Designing a minibinder against a cyanobacterial DUF2808 protein

A tryptophan in a loop is the landmark of this site on the target, a DUF2808 domain-containing protein from Cyanobacteriota. The binder is a 94-residue minibinder. All structures and binding changes here are a model's predictions, not observations.

Target: MRISSLLAFTLSASSILGVTAHSIQAIQAPDGTVSFEKPPRLLAANTTYKAVNAWGAKYYFTLTLPENAGKPLKQVTIRQVEGGKDIDFQDEVLAFEGVPRNKEKELAVEAVTQDEEAETVSIILESPVSPGKTFTLGLQPGRNPKTPGVYLFRVTAFPAGENPYSLDLGVGRLHFYRNGISLLY

Starting binder: SPLEGYSEEKITEVMYELLEILKSGDEDNDFKFFNFLDILMDESPELALKFIRLTREYGFSMDEIVERMRKYNIPEEFINRFKKFWREVEEEEQ

Structure prediction before any mutation:
């Protein structure tokens, strides 16, 4: 016996041997991957200005983490997957609990990383968002794109933890228009 | 054209609305003014000059509006273009 000490750490039972030690490692609890038990949801994507070339817009992405999510939310990635490539996001990202029309507690941002080639903004929150919360991230384009049309942003969420399993929440849709002075204010 | 389909009367009505909210000094209201002015400067210099005349009649100075633009990180290219329109109105009024 012996592998004798193996027995102290193997699943179940018995033995005389090492049978299960090897296979137990293969079939035991997850390999340290951290996943949401219930998914976050992308509730809305909005812009404060819909006109092409407008200054000072904020692109708000509102997420909700259900009470039974099982894990807090640590990171969000927003990737442009459709539309013109003329949006140059500022480094500062707004983050707050609640929705744009009713902003609650401000959320501290630990890091923002932009990958221009992948058209991705990654936002790491200083404190993970707790289950049961709704929160909003605000990207700041400086200036809206010059090309009118539909812009799609894929939103991905990561739980807090060491080996987070990311979850694709679908796409947020923004639409920019060339026409109409009412779209400017 | 962003102005297509709008009468000058409607455009002028928007000018007065924007000037009223410009009084608050709120960032979002100021961007509404800047964004409308930007379109007028591109699409109708005559209407842009009219907007600047009304802005002066409301008692705003060029310097206070430029100060707000810089506070909001508006590019100097836009600010300089705004100043050119403002100075042209000043020359008209002597």
């Amino acid at each position: 016996m012996r592998i004798s000490s193996l027995l102290a750490f193997t699943l179940s039972a018995s033995s005389i041997l090492g049978v299960t030690a090897h296979s137990i490692q293969a079939i035991q609890a997850p390999d340290g991957t951290v996943s949401f038990e219930k998914p976050p949801r992308l509730l809305a994507a909005n812009t404060t200005y819909k006109a092409v070339n407008a200054w000072g817009a904020k692109y708000y992405f509102t997420l909700t983490l259900p009470e039974n999510a099982g894990k807090p939310l640590k990171q969000v990635t927003i990737r442009q997957v459709e539309g013109g490539k003329d949006i140059d996001f500022q480094d500062e990202v707004l983050a707050f609990e609640g929705v744009p029309r009713n902003k609650e507690k401000e959320l501290a941002v630990e890091a923002v990383t932009q990958d221009e080639e992948a058209e991705t903004v990654s936002i790491i929150l200083e404190s993970p968002v707790s289950p049961g919360k709704t929160f909003t991230l605000g990207l700041q384009p400086g200036r809206n794109p010059k090309t009118p049309g539909v812009y799609l942003f894929r939103v991905t969420a990561f739980p807090a933890g060491e080996n987070p399993y990311s979850l694709d929440l679908g796409v947020g849709r923004l639409h920019f228009y060339r026409n109409g002075i009412s779209l400017l204010y | 054209s962003p102005l297509e389909g709008y009468s000058e009367e409607k455009i002028t009505e928007v000018m007065y609305e924007l000037l009223e909210i410009l009084k608050s000094g709120d960032e979002d209201n100021d961007f509404k003014f800047f964004n409308f002015l930007d379109i007028l400067m591109d699409e109708s210099p005559e209407l842009a000059l009219k907007f600047i005349r009304l802005t002066r009649e409301y008692g705003f100075s060029m310097d206070e509006i430029v100060e707000r633009m810089r506070k909001y990180n508006i590019p100097e290219e836009f600010i300089n273009r705004f100043k050119k329109f403002w100075r042209e109105v000043e020359e008209e009024e002597q």

The binder's second helix lies against the target's Trp55 and Tyr49 and reaches its helical Ile181 and Leu184. Every mutation is in the binder, and each mutant is made from and compared with the best design so far.

1. Problem: Leucine goes in place of Lys10, which has no steady target contact, and tyrosine in place of Lys32, which packs against the target's Tyr49 and hydrogen-bonds to it through the backbone. Is the predicted binding weaker? Solution: Yes, weaker, and both are dropped. Leu10 stays clear, while Tyr32 keeps the old contacts and adds the target's Leu184 and Tyr185 backbone. These gains do not explain the decline, which could come from either mutation.

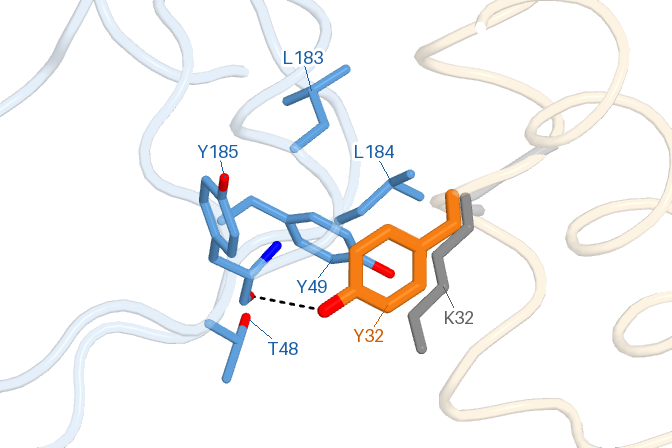
Tyrosine in place of Lys32 near Tyr49, Leu184 and Tyr185, with the old side chain gray, the new one orange and target residues blue. The close-ups each come from a single predicted structure, whose polar contacts are dashed; the description keeps to bonds found in a majority of the models.

2. Problem: Glu17, in the first helix, grazes the target's Tyr185. Should we expect arginine in its place to leave binding intact, or change it? Solution: Leave it about intact, so Glu17 stays. Arginine also only grazes Tyr185, suggesting that charge matters little here.

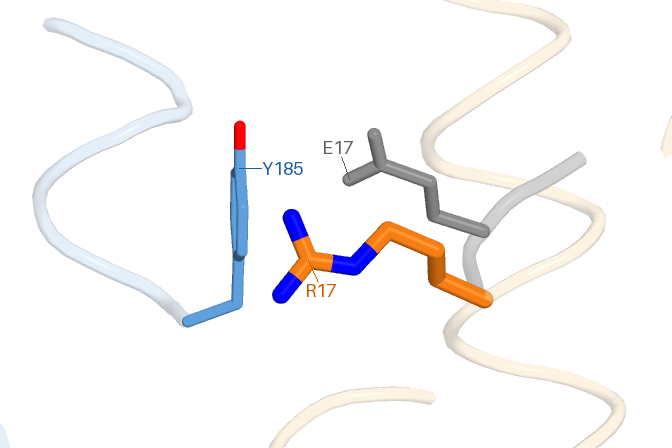
Arginine in place of Glu17, with the target's Tyr185.

3. Problem: Does tryptophan in place of Lys32, which rests on the target's Tyr49, improve predicted recognition? Solution: No, recognition worsens sharply, and lysine stays. The mutant cannot be placed reliably on the target. A rigid double ring may fit poorly where flexible lysine can adapt.

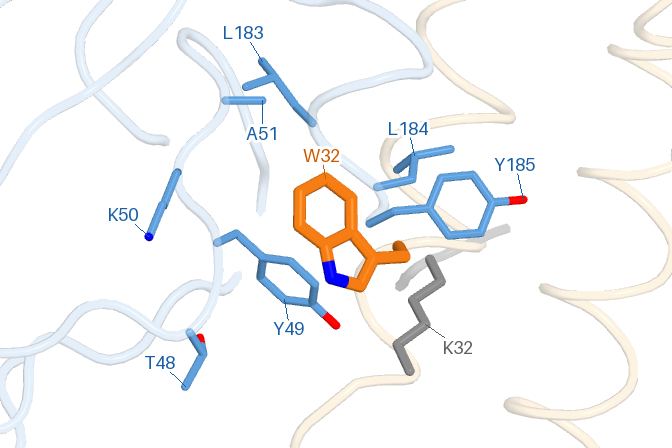
Tryptophan in place of Lys32, with the target's Tyr49, Leu184 and Tyr185.

4. Problem: This mutant has lysine in place of Ser1, a loop residue without steady target contact, and asparagine in place of Glu17, which brushes the target's Tyr185. Is it predicted to bind worse? Solution: No, it is about equivalent, and neither is kept. Neither new residue holds a contact, so the brush with Tyr185 seems dispensable.

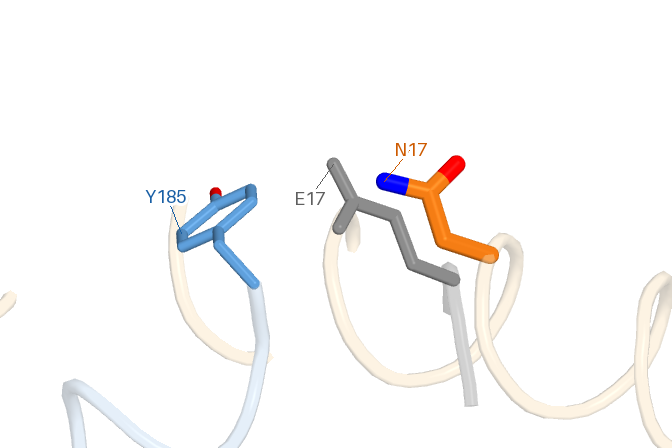
Asparagine in place of Glu17, with the target's Tyr185.

5. Problem: Aspartate goes in place of Glu17, beside the target's Tyr185, and leucine in place of Ile39, which packs against the target's Leu184. How does this mutant fare in the model? Solution: It fares better, and both are carried forward. Asp17 still only grazes Tyr185, while Leu39 reaches Ile181 as well as Leu184; the binder's Lys32 stops packing on Tyr49. Leucine may fit this hydrophobic patch better, though its effect is not isolated.

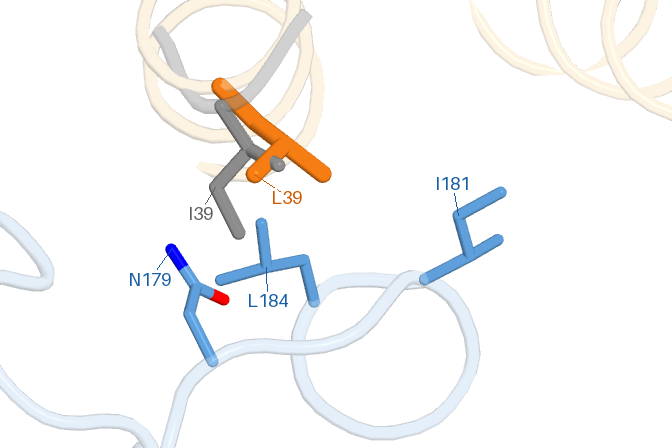
Leucine in place of Ile39, with the target's Asn179, Ile181 and Leu184.

6. Problem: Tyr6, in the binder's opening loop, lies against the target's Ile181. Does isoleucine in its place weaken predicted binding? Solution: Yes, and tyrosine stays. Ile6 still meets Ile181, but the binder's Leu3 and Ile11 let go of it, despite small contact gains elsewhere. The larger ring may organize this hydrophobic cluster.

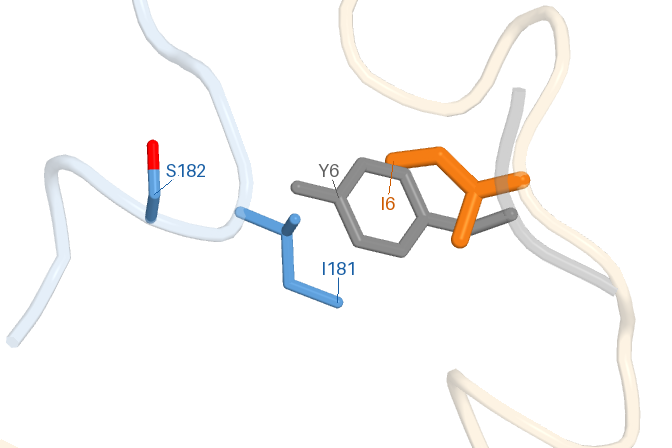
Isoleucine in place of Tyr6, with the target's Ile181 and Ser182.

7. Problem: Alanine goes in place of Ile11, which touches the target's Ile181, and aspartate in place of Asn35, which packs against the target's Ala54, Trp55 and Leu184 and hydrogen-bonds to the Trp55 backbone. Should we expect binding to hold or change? Solution: To change, much for the worse, so both are dropped. No dependable binding pose emerges. Alanine removes hydrophobic bulk, and aspartate trades a hydrogen-bond donor for a charge; either could be responsible.

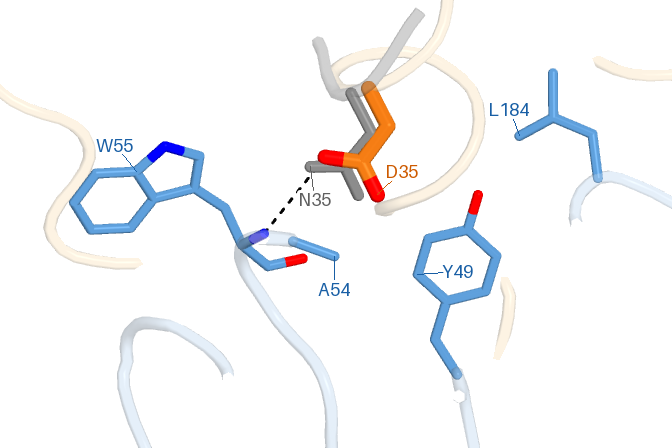
Aspartate in place of Asn35, with the target's Ala54, Trp55 and Leu184.

8. Problem: Isoleucine returns in place of Leu39, which touches the target's Ile181 and Leu184, and aspartate goes in place of Asn80, off the interface in the fifth helix. Does predicted recognition improve? Solution: No, it worsens, and neither is kept. Ile39 trades Ile181 for Asn179, Asp80 makes no contact, and the binder's Asp28 loses its salt bridge to the target's Lys58. This fits a preference for leucine's shape, although Asp80 may contribute.

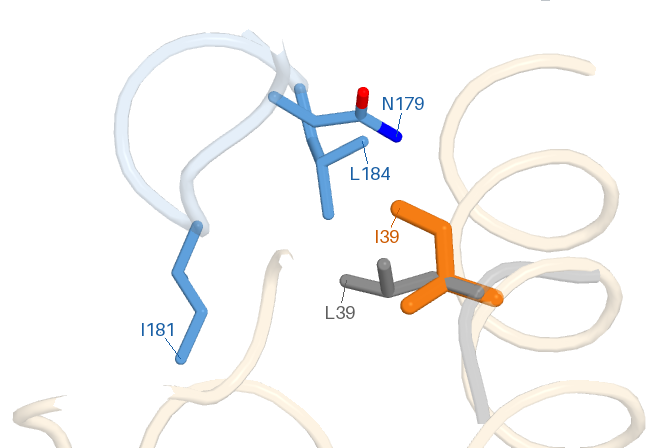
Isoleucine in place of Leu39, with the target's Asn179, Ile181 and Leu184.

9. Problem: Threonine goes in place of Pro2, which skims the target's Asn179, Gly180 and Ile181, and proline in place of Lys32, whose backbone bonds to the target's Tyr49. Is this mutant predicted to bind worse? Solution: Yes, it is worse, and both are dropped. Thr2 packs against Asn179 and Gly180, but Pro32 loses the hydrogen bond, and the binder's Leu3 and Ile11 leave Ile181. Proline may distort the second helix, though either mutation could be at fault.

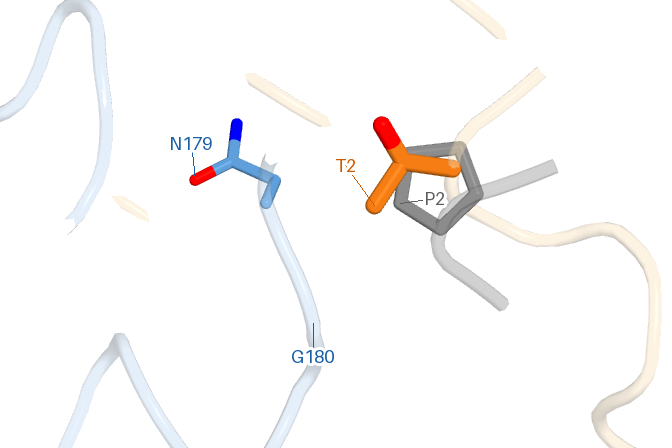
Threonine in place of Pro2, with the target's Asn179 and Gly180.

10. Problem: Asp28, in the second helix, forms a salt bridge with the target's Lys58. With isoleucine in its place, how does the design fare in the model? Solution: About equally, so aspartate stays. Ile28 gives up the bridge and makes a backbone hydrogen bond to the target's Tyr49. The bridge may be worth little, or the new bond may offset it.

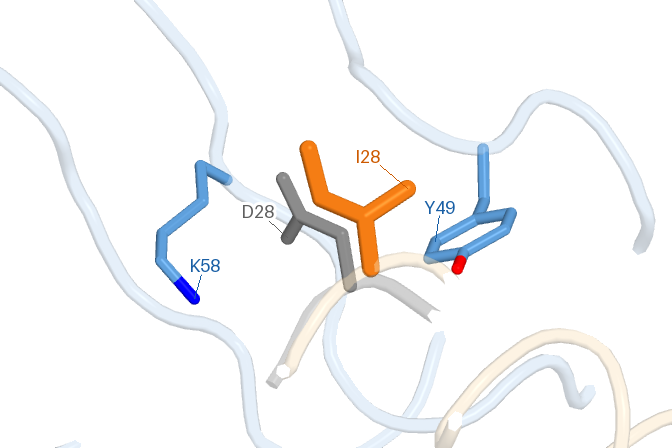
Isoleucine in place of Asp28, with the target's Tyr49 and Lys58.

11. Problem: Val14 and Leu18, in the first helix, both lean on the target's Tyr185. Do isoleucine in place of Val14 and methionine in place of Leu18 weaken predicted binding? Solution: No, they strengthen it, and both are carried forward. Both still meet Tyr185. The binder's Leu39 gains the target's Gly180 and its Phe78 gains Trp55, while its Phe36 loses Ile181. The pair may cradle the tyrosine ring more snugly, but their shares cannot be separated.

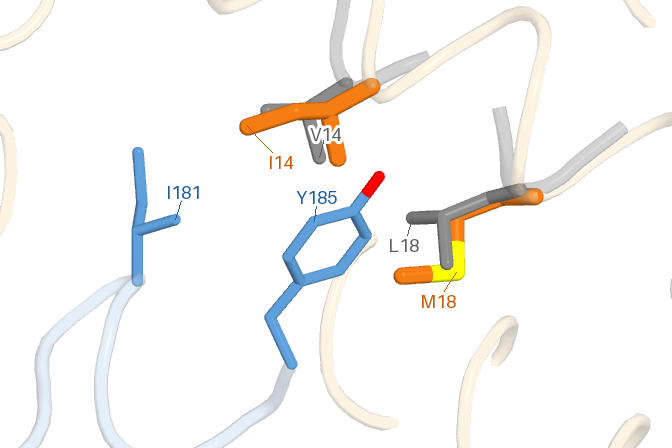
Isoleucine in place of Val14 and methionine in place of Leu18, with the target's Ile181 and Tyr185.

12. Problem: Tyrosine goes in place of Phe31, which packs against the target's Tyr49, Trp55 and Gly56, and in place of Asp38, which hydrogen-bonds to Trp55 and forms a salt bridge with the target's Arg143. Should we expect binding to hold or change? Solution: To change, greatly for the worse; neither is kept. Tyr31 retains its neighbors. Tyr38 packs against Asn53 and Trp55 and hydrogen-bonds to Arg143, but aspartate's Trp55 bond and charge pairing vanish, and the binder's Asn35 stops packing on Trp55. Either ring could be disturbing the fit.

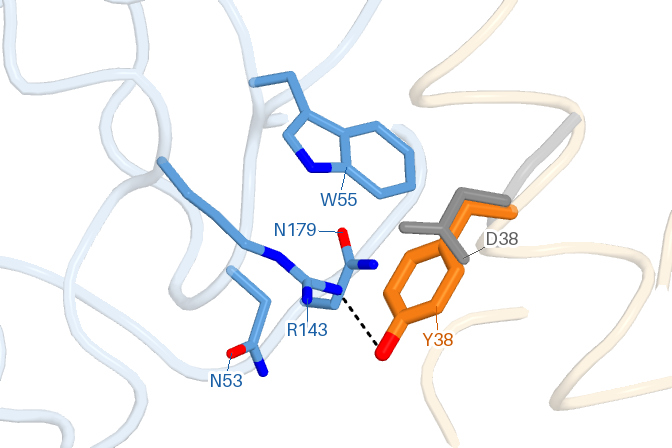
Tyrosine in place of Asp38, with the target's Asn53, Trp55 and Arg143.

13. Problem: Leucine goes in place of Asp38, partner to the target's Trp55 and Arg143, and methionine in place of Phe78, which meets Trp55 from the fifth helix. Does predicted recognition improve? Solution: No, it worsens greatly, and both are dropped. Each only grazes Trp55, and the binder's Phe31 loses it too. Leucine cannot accept the tryptophan's hydrogen bond, a plausible cause, though methionine may share the blame.

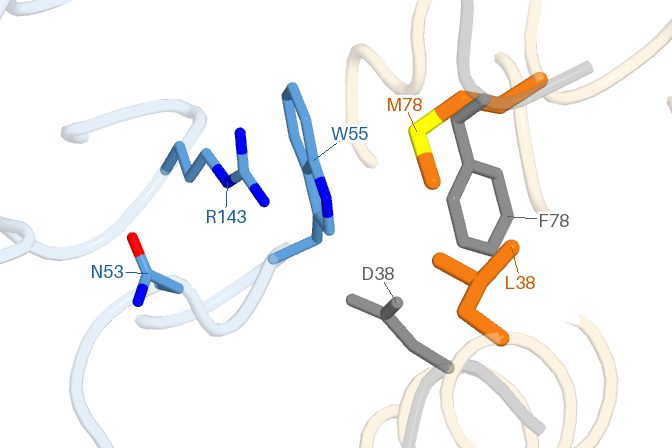
Leucine in place of Asp38 and methionine in place of Phe78, with the target's Trp55 and Arg143.

14. Problem: Asn29, in the second helix, has no steady target contact. Is the mutant with isoleucine in its place predicted to bind worse? Solution: Yes, it is worse, and asparagine stays. Ile29 makes no contact either, while the binder's Asp28 and Lys32 gain contacts with the target's Tyr49. The interface offers no clear explanation.

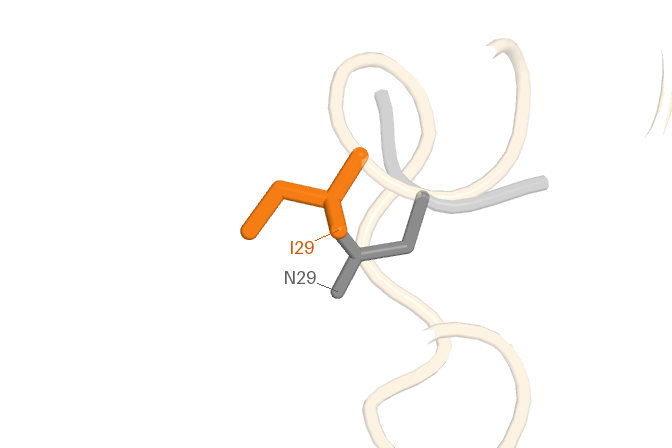
Isoleucine in place of Asn29, with no target residue near enough to draw.

15. Problem: Now tyrosine alone goes in place of Phe31, against the target's Tyr49, Trp55 and Gly56. How does it fare in the model? Solution: Far worse, so phenylalanine stays. The ring keeps its neighbors, but the binder's Asp38 loses its hydrogen bond to Trp55. The added hydroxyl probably suits this niche poorly, and it could by itself account for mutant 12.

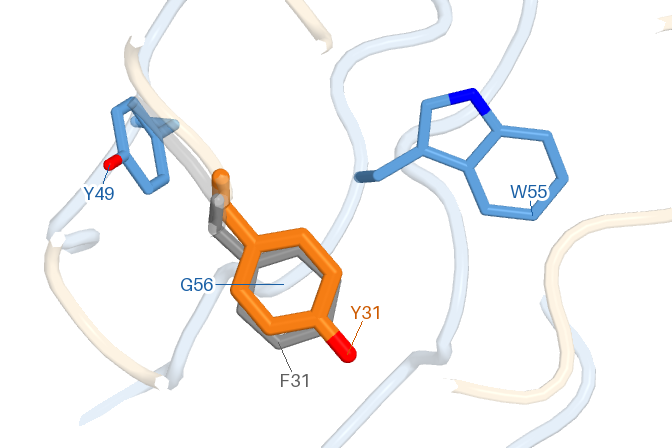
Tyrosine in place of Phe31, with the target's Tyr49, Trp55 and Gly56.

16. Problem: Ile21, in the first helix, has no steady target contact. Does proline in its place weaken predicted binding? Solution: No, it strengthens it, and proline is carried forward. Pro21 also stays off the target, so contacts do not explain the gain. It may alter the binder's own shape.

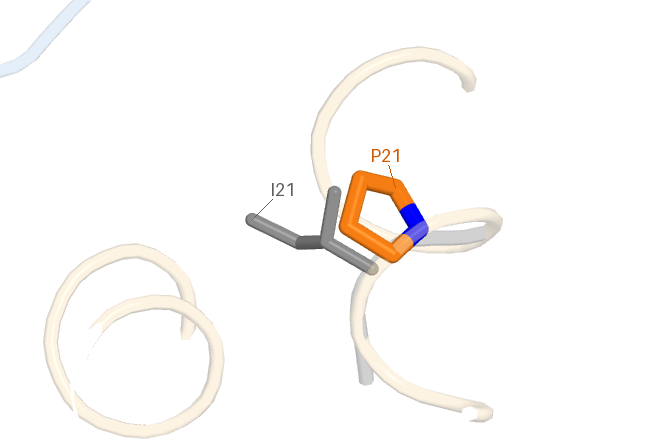
Proline in place of Ile21, with no target residue near enough to draw.

17. Problem: Phe78 rests against the target's Trp55. Should we expect glutamine in its place to leave binding intact, or change it? Solution: Change it, for the better, and glutamine is carried forward. Gln78 still packs against Trp55, and the binder's Phe36 regains the target's Ile181, while its Asp38 loses the bridge to Arg143. A polar side chain may suit this edge of the tryptophan, and the bridge appears expendable.

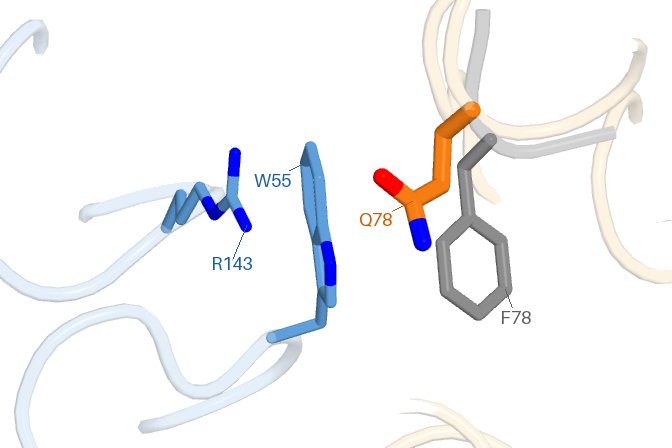
Glutamine in place of Phe78, with the target's Trp55 and Arg143.

18. Problem: Isoleucine goes in place of Leu3, which touches the target's Ile181, and asparagine in place of Leu39, which covers the target's Asn179, Gly180, Ile181 and Leu184. Does predicted recognition improve? Solution: No, it worsens greatly, and both are dropped. Ile3 keeps Ile181 and the binder's Glu4 gains contacts nearby, but Asn39 retains only Leu184. A polar amide on this hydrophobic patch is the likelier cause, though it is not tested alone.

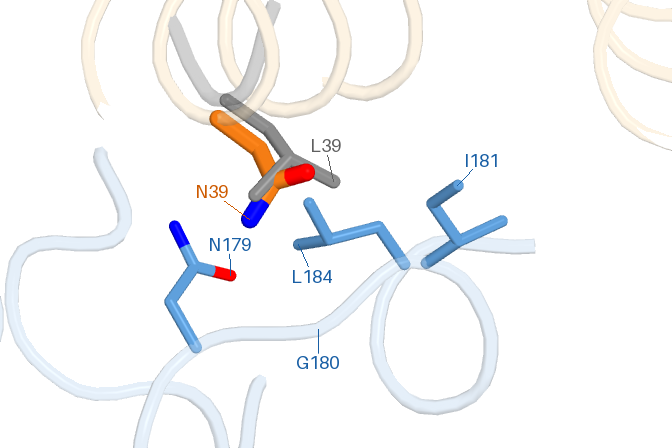
Asparagine in place of Leu39, with the target's Asn179, Gly180, Ile181 and Leu184.

The best design overall is mutant 17, which carries Ile14, Asp17, Met18, Pro21, Leu39 and Gln78. It is predicted to bind far better than the starting design, with a confidently modelled interface.

Final binder: SPLEGYSEEKITEIMYDMLEPLKSGDEDNDFKFFNFLDLLMDESPELALKFIRLTREYGFSMDEIVERMRKYNIPEEQINRFKKFWREVEEEEQ

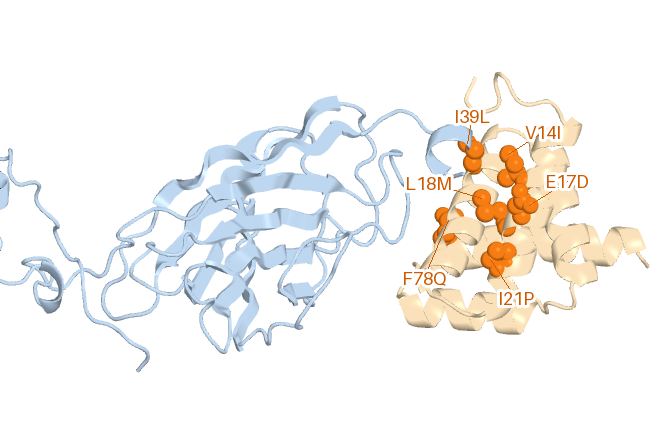
The final complex, with the target pale blue, the binder pale orange and side chains that differ from the start as orange spheres.

Around the target's Trp55, the predictions favor phenylalanine at binder position 31 and glutamine over phenylalanine at 78. They also favor retaining the hydrogen-bonding Asn35 and Asp38, although these are changed only in paired mutations. At the target's Ile181 and Leu184, they favor leucine at 39 and tyrosine at 6, supported by hydrophobic Leu3, Ile11 and Phe36. The target's Tyr185 is best served by the binder's Ile14 and Met18 together, with Asp17 hydrogen-bonding to it in the final model.

The predictions argue against a hydroxyl on the ring at 31, bulky aromatics or proline at 32, and probably a polar residue at 39. Individual salt bridges seem to matter less than close packing. Positions off the interface count too: proline is favored at 21, and isoleucine is disfavored at 29.